The target is a MADF domain-containing protein from Obtectomera, possibly just one domain of it: MWSNARELEFLEAYQRESILWNPKDARYKDKQLVHDAWLRISSDLDIPVEELKKKRDSLLATYRNHRRKVRLSLQSGAGAGSVYKPFWFAYDCMNSFLHDAVTSRKTLNTDTQVTKYLFPYMKPLI

The starting design is a 66-residue minibinder: MKIIGAYFSPSFSEDSGSYIVYIKLITDEGEKDFYVDVDPEDYENGVPFVFTYDKDREEWEVDIEN

Here is the predicted structure of the unmutated complex.
Amino acid sequence: MWSNARELEFLEAYQRESILWNPKDARYKDKQLVHDAWLRISSDLDIPVEELKKKRDSLLATYRNHRRKVRLSLQSGAGAGSVYKPFWFAYDCMNSFLHDAVTSRKTLNTDTQVTKYLFPYMKPLI
Amino acid sequence: MKIIGAYFSPSFSEDSGSYIVYIKLITDEGEKDFYVDVDPEDYENGVPFVFTYDKDREEWEVDIEN
């Protein structure tokens, strides 16, 4: 039962728990402290941790796609009188705290079991 | 750790005006569920999902490339 208002409420709580999203947090690898952070959000919102993690995954994927579109629109230079502007209620909120973390994380976190699928064709692109 | 396959089950959400794509990722060490919002335009053009494993968190992540 997620509304935009509930999703923003989650994002505000998520932002306050930097251990969950900031690879530069000294405790980033501490599984118990990460779990404790999820429990705090779960208690605050009265939503089970597993559902919160699914919402986190969805919001991050959506944010990264919008950010990718923005970045590509800036790189197209010659025709770029108009930069892509995400028409998504959560973009500004997520960008305010994730724009540096996402960039740094991809550079520093090099584990690379990457597989690409072309939906709806349901096969790897390689 | 290797990906064996993935199942996709889309449904259109009138509230968001987007497709919500349920993904079940099957790996040699277990399965992981995702729900991903996809613009109608991206959905119509084809969505290249990318799965990355974060070793520090021991979690799979999903993204949309292109």

The site spans a helical face of the target, rich in lysine and arginine, nearby loops, and a strand running from T115 to F119. The binder has five strands and a helix, and its fourth strand pairs with that target strand. All structures and outcomes here are computed, and none comes from a binding assay. Each variant is made from the running best and compared with it.

What do E61->L and D63->K do in the binder's fifth strand?

Prediction: The effect is strongly negative. Originally, E61 forms salt bridges with target R64 and R105, and D63 with target K106. The variant cannot be placed reliably on the target. Replacing these acids with a hydrophobic and a positive side chain probably suits this basic patch poorly, though their shares of the loss cannot be separated.

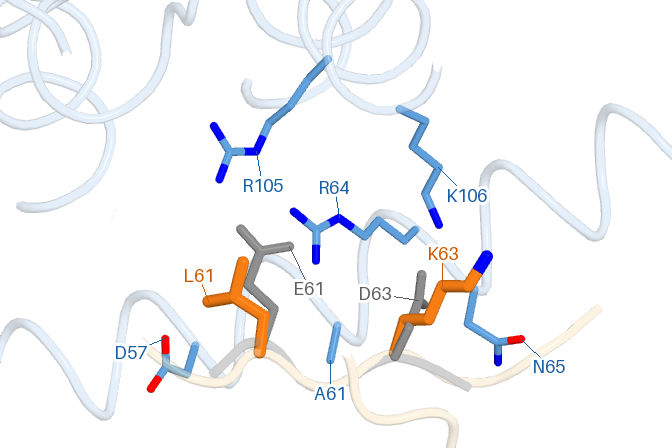
E61->L and D63->K, overlaid on the earlier pose near target R64, R105 and K106, with old side chains gray, new ones orange and target residues blue. In every panel, a dashed line is a polar contact in that particular model; the text counts only contacts that most of the models share.

How does the binder respond to D56->E in a loop and E59->F in the fifth strand?

Prediction: A large negative effect follows. Binder D56 rests against target K29, and E59 pairs with target R56, but the variant has no dependable pose. The first mutation only lengthens an acid while the second removes one, so the lost salt bridge is a plausible, unproven cause.

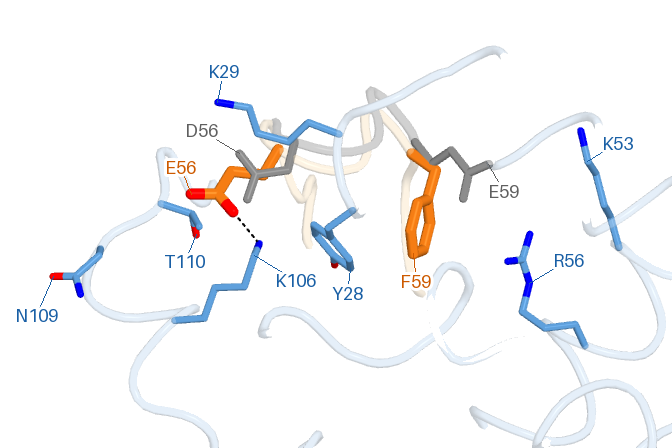
D56->E and E59->F, with target Y28, K29, K53 and R56.

What about F51->I in the fourth strand, with E58->T in the fifth?

Prediction: Together they have a strongly negative effect, and the binder's placement becomes uncertain. In the running best, F51 lies against target Y117 and makes a backbone hydrogen bond with target T115, while E58 forms a salt bridge with target K31. Isoleucine lacks the aromatic ring, and threonine lacks both charge and reach. Either could matter.

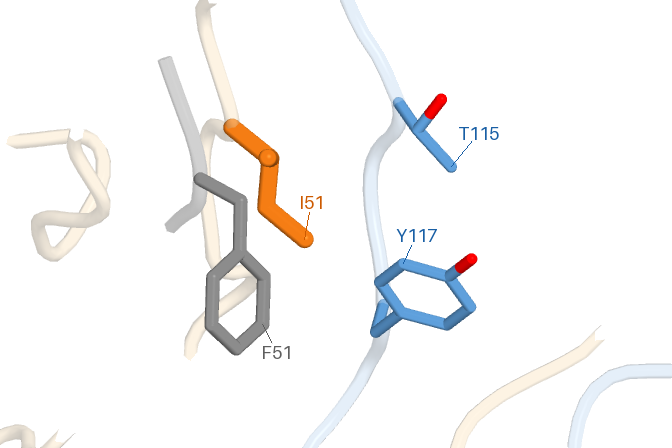
F51->I, beside target T115 and Y117.

What happens with E58->F and, at the binder's C-terminus, N66->Q?

Prediction: The effect is neutral. F58 gives up the salt bridge but still lies against target K31, and Q66 makes fuller contact with target R68 than the asparagine does. A charge at 58 therefore seems dispensable if packing remains, unless the two mutations offset each other. Neither is kept.

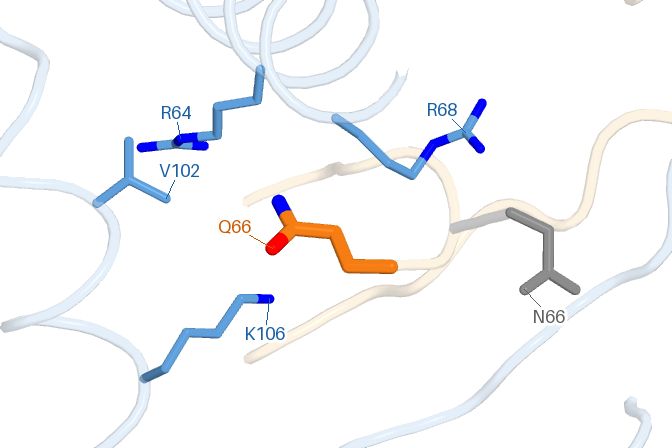
N66->Q near target R64 and R68, with the old binder overlaid on the new pose.

How do I26->E in the second strand and D37->P in the third fare?

Prediction: Their effect is positive, and the variant becomes the running best. Binder position 26 has no lasting contact with the target in either form, and position 37 only grazes target S58 and T62 before and after. The contacts do not explain the gain. Proline might help by restricting the backbone, but neither mutation is tested alone.

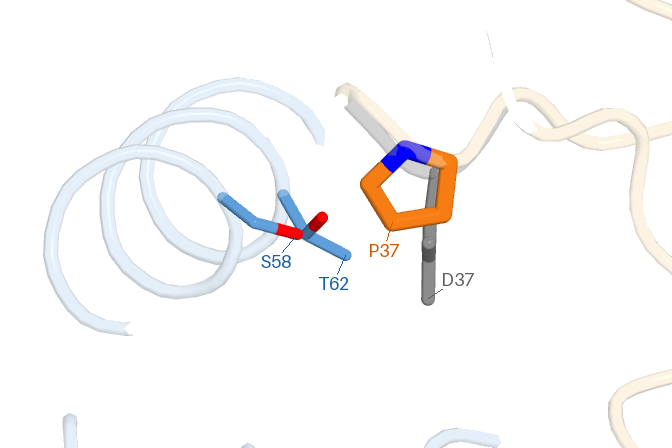
D37->P, next to target S58 and T62.

What does E59->A do by itself?

Prediction: It has a large negative effect. Alanine cannot form the salt bridge to target R56 and makes no consistent contact. The binder also shifts, losing the contacts of its F8 with target M122, T52 with target T112, and D54 with target Y28. The glutamate appears to hold the binder in position, which would also fit the result for the pair containing E59->F.

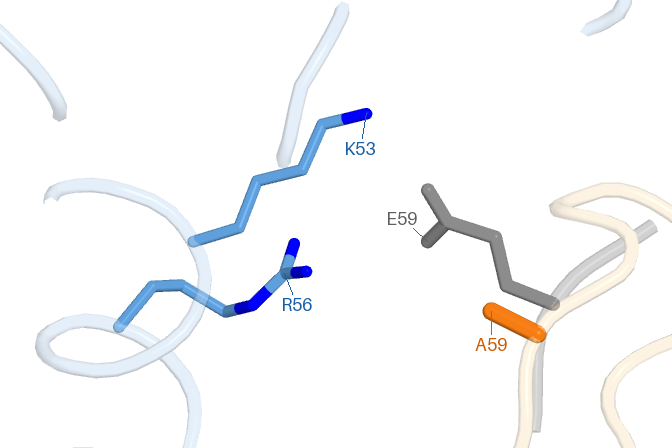
E59->A, with target K53 and R56.

What comes of I3->V and A6->K, near the binder's N-terminus?

Prediction: The effect is negative. V3 still touches target T115, but K6 largely loses the contact that alanine makes with target Y117. Binder F8 also comes away from target Y117 and M122, and binder Y43 from target F119. A long, charged lysine may fit badly in this hydrophobic cluster, although the pair alone cannot establish that.

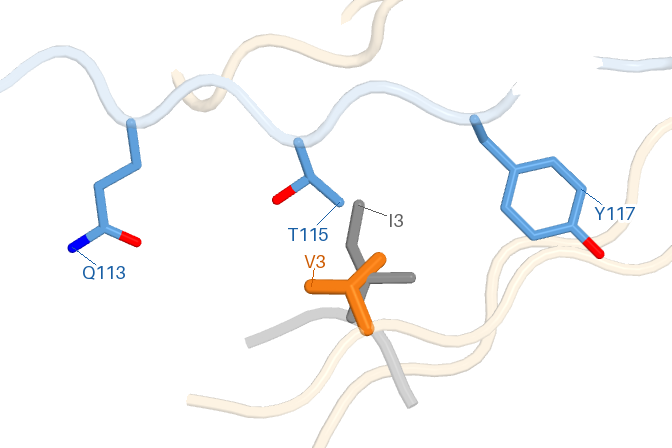
I3->V, near target Q113, T115 and Y117.

And S16->K in a loop, together with S18->A in the second strand?

Prediction: This pair has a positive effect and is carried into the running best. Neither serine contacts the target consistently. K16, however, reaches far enough to hydrogen bond with target N4 and form a salt bridge with target E7, and the backbone of binder M1 gains a hydrogen bond to target Q113. A18 stays out of contact, making the lysine the likelier contributor, though it is not isolated.

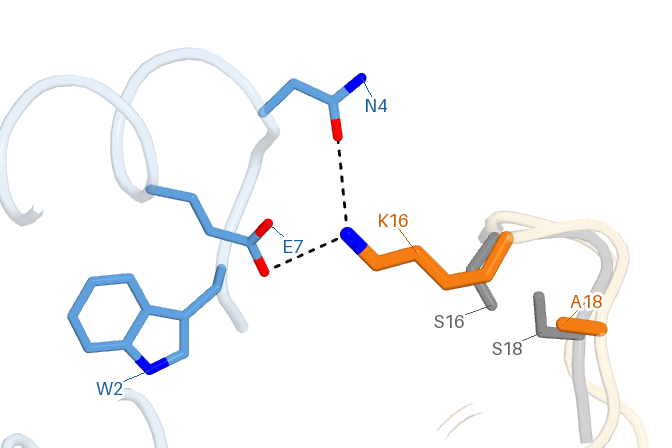
S16->K and S18->A, with target W2, N4 and E7.

What is the effect of D56->Y?

Prediction: It is negative. In the running best, binder D56 lies against target Y28 and K29 and pairs with the lysine's charge. Tyrosine keeps only the packing on K29. Nearby, binder D54 loses its hydrogen bond to target Y28, and binder R57 trades its hold on target L20 for a bond to the Y28 backbone. Binder E59 gains a salt bridge with target K53, apparently too little to compensate. A small acid seems to suit this loop better than a bulky ring.

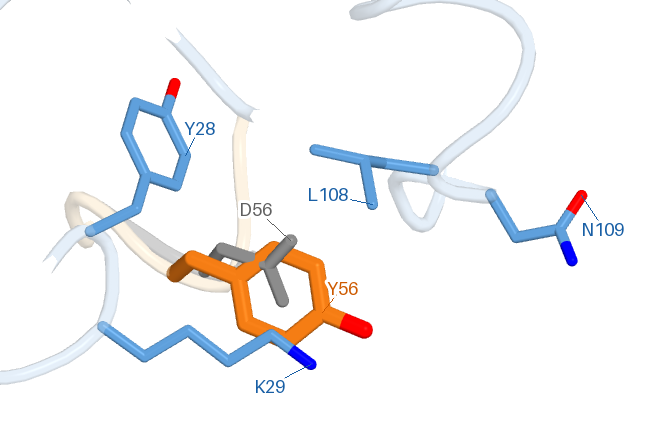
D56->Y, beside target Y28, K29 and N109.

How does the design take D42->H in its helix and F49->M in its fourth strand?

Prediction: The result is strongly negative, with no trustworthy pose. Binder D42 normally forms a salt bridge with target K69, while F49 packs against target F119 and bonds to the backbone of target Y117. Histidine removes the negative charge, and methionine replaces a flat ring with a flexible chain. Both are plausible causes.

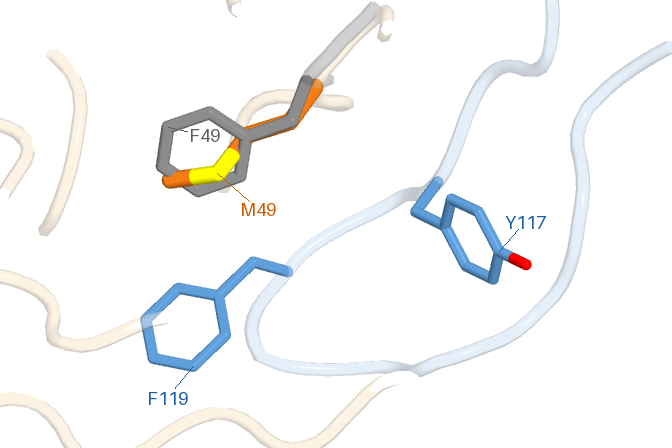
F49->M, overlaid on the earlier pose beside target Y117 and F119.

What follows from Y53->K in the fourth strand and R57->E in the loop after it?

Prediction: A large negative effect, leaving the variant without a reliable placement. In the running best, binder Y53 shares a backbone hydrogen bond with target Q113. Binder R57 nestles among target L20, Y28 and V34 and bonds to the L20 backbone. Glutamate might look attractive with target R56 nearby, but it cannot donate that hydrogen bond. This pair does not show which mutation is responsible.

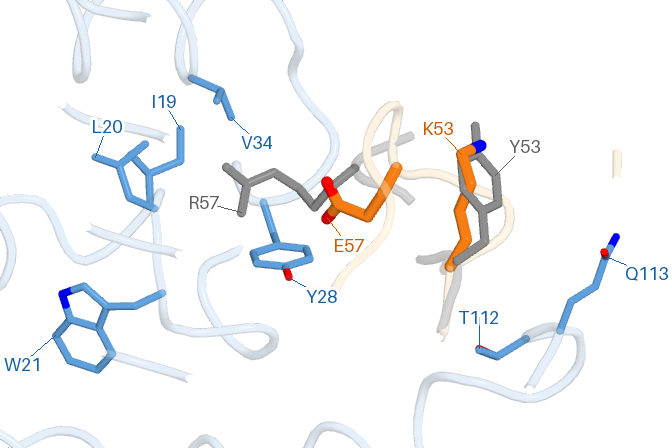
Y53->K and R57->E, overlaid on the earlier pose near target L20, Y28, V34 and Q113.

What does V47->F do in the fourth strand?

Prediction: The effect is neutral, and valine stays. Binder V47 meets target F119 through a backbone hydrogen bond, whereas F47 meets it by packing. Elsewhere, binder K16 and R57 gain bonds to the target backbone, while binder D54 and D56 lose contact with target Y28. These exchanges seem to balance out.

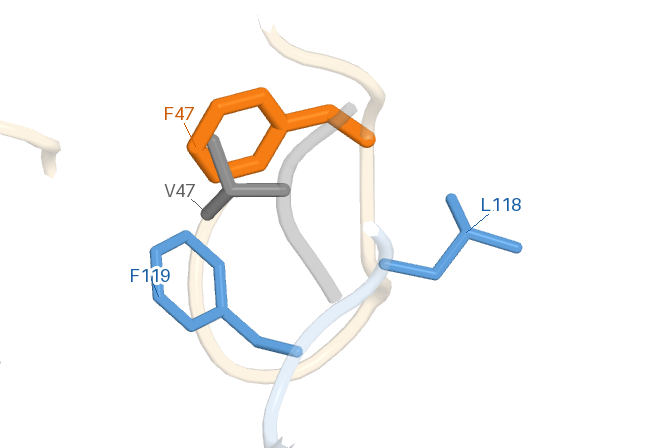
V47->F, with target L118 and F119.

What about V36->N in the third strand, combined with N66->W?

Prediction: The effect is large and negative. Binder position 36 only brushes target A61 either way, and W66 lies against target R68 without the asparagine's hydrogen bond. Binder K16, D33 and F34 also lose contacts with target N4, K54 and D57, respectively. Asparagine favors strands less than valine does and may unsettle this one, but the contacts do not single out a cause.

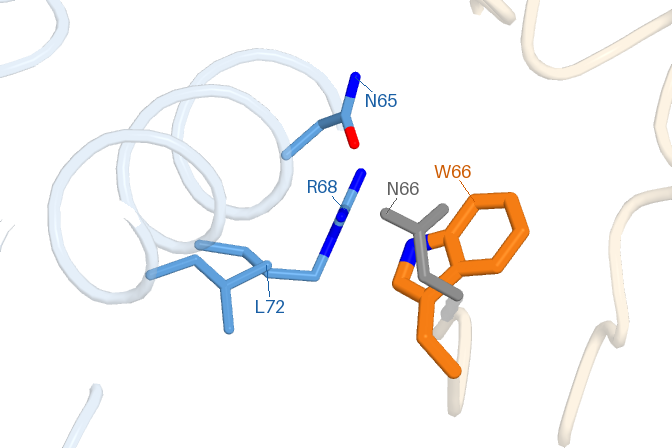
N66->W, near target N65, R68 and L72.

How does R57->E fare on its own?

Prediction: Its effect is strongly negative, and no convincing pose emerges. This mutation is thus enough for a large loss without Y53->K. Arginine's long side chain can pack among target L20, Y28 and V34 while its tip donates hydrogen bonds to backbone oxygens. That fit apparently outweighs any repulsion from target R56.

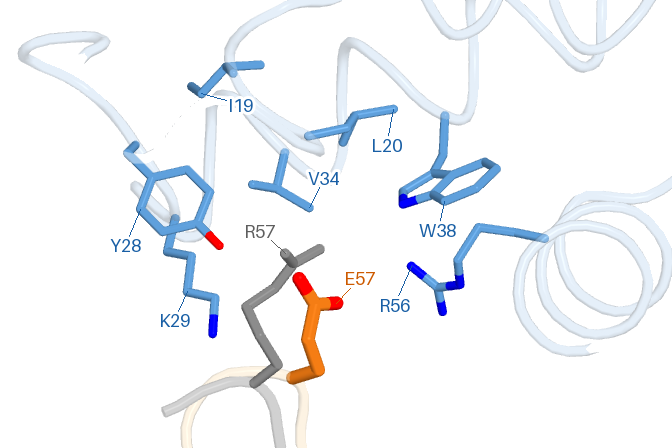
R57->E, among target I19, L20, Y28, V34 and R56.

What if R57->Q is paired with K32->E in the third strand?

Prediction: The pair has a large negative effect, and the binder's position is left unresolved. Glutamine can donate hydrogen bonds, but it is shorter than arginine and uncharged, so it may fill the pocket by target L20 poorly. K32->E also puts an acid where lysine pairs with target D57, so the loss cannot be assigned to glutamine alone.

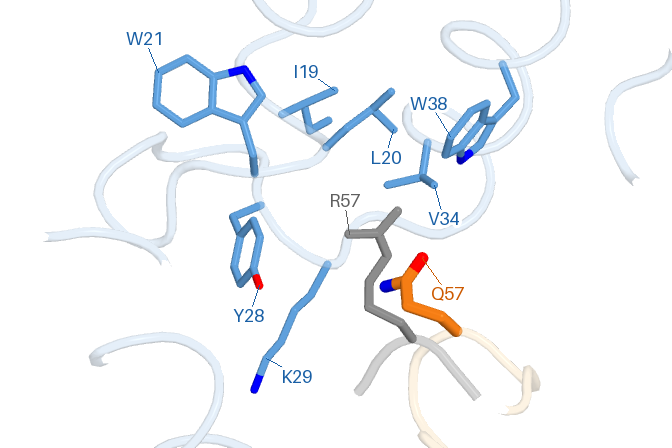
R57->Q, with target I19, L20, Y28 and V34.

What do the neighboring loop mutations D15->Y and K16->V do?

Prediction: Their effect is negative. Y15 gains contact with target M1, but V16 loses the lysine's bonds to target N4 and E7. The links from binder M1 to target Q113 and from binder D63 to target R64 also disappear. This supports a useful role for K16, with the caveat that position 15 changes too.

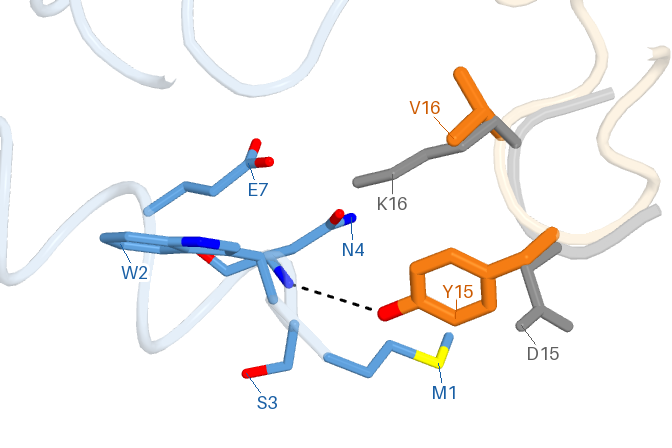
D15->Y and K16->V, near target M1, N4 and E7.

What happens with P48->S in the fourth strand?

Prediction: The effect is positive, and serine joins the running best. Both residues only skim the target around Y117 and L118. The new bonds appear elsewhere: binder K16, Y53 and R57 gain hydrogen bonds to the backbones of target W2, D111 and Y28, respectively. Proline lacks a backbone NH and fits strands poorly, so removing it may let this strand settle better along the target.

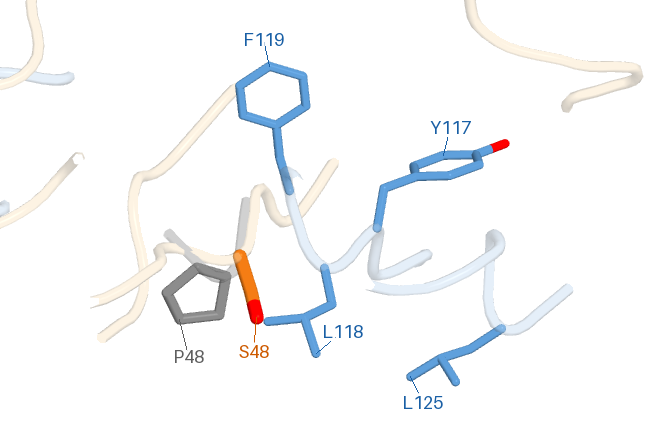
P48->S, beside target Y117, L118, F119 and L125.

How does K32->N compare?

Prediction: It makes no appreciable difference and is not kept. Asparagine loses the salt bridge with target D57 but also removes a positive charge near target R56, and these may cancel. Binder K55 gains contact with target N109, while binder F8, P10 and V47 lose theirs with target F119. The contacts do not explain why those losses cost so little.

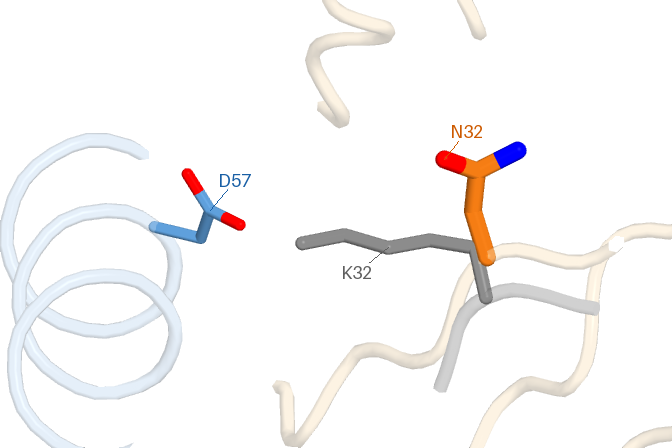
K32->N, next to target D57.

What does I3->V do alone?

Prediction: The effect is neutral, so isoleucine stays. Valine touches target T115 and Y117 just as isoleucine does. Binder V47 gains packing on target F119, and binder Y53 switches its backbone partner from target D111 to Q113. This points to A6->K as the likelier source of the earlier pair's loss, although the running best has since changed.

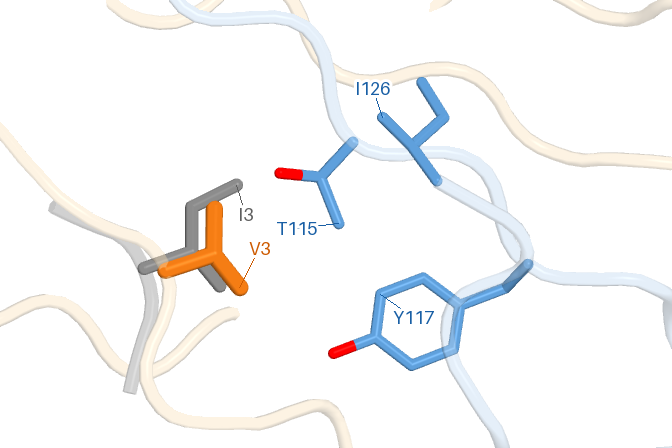
I3->V, with target T115, Y117 and I126.

The best design overall carries S16->K, S18->A, I26->E, D37->P and P48->S. Its modelled interface is confident, and its predicted binding is far better than that of the start: MKIIGAYFSPSFSEDKGAYIVYIKLETDEGEKDFYVPVDPEDYENGVSFVFTYDKDREEWEVDIEN

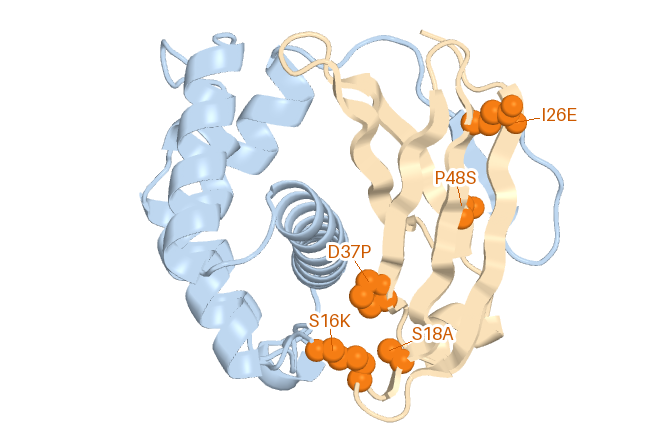
The whole final complex, with the target pale blue, the binder pale orange and side chains that differ from the start as orange spheres.

What does this target want from a binder?

The predictions favor a strand that pairs with target T115 to F119, with serine rather than proline at binder position 48. Around target Y117 and F119, they favor keeping binder F49, F51 and a small residue at 6, though that evidence comes from paired mutations. Binder positions 3, 32 and 47 tolerate the single substitutions V, N and F, respectively.

The clearest side-chain preferences are arginine at binder position 57, packed among target L20, Y28 and V34, and glutamate at 59, facing target R56. Aspartate at 56 suits target K29. With less certainty, the predictions favor acids at binder positions 42, 61 and 63, facing target K69, R105 and R64, and lysine at 16, reaching target E7.

They argue against removing these acids, putting a bulky ring at binder position 56, or reversing the charge of R57 merely because a target arginine lies nearby.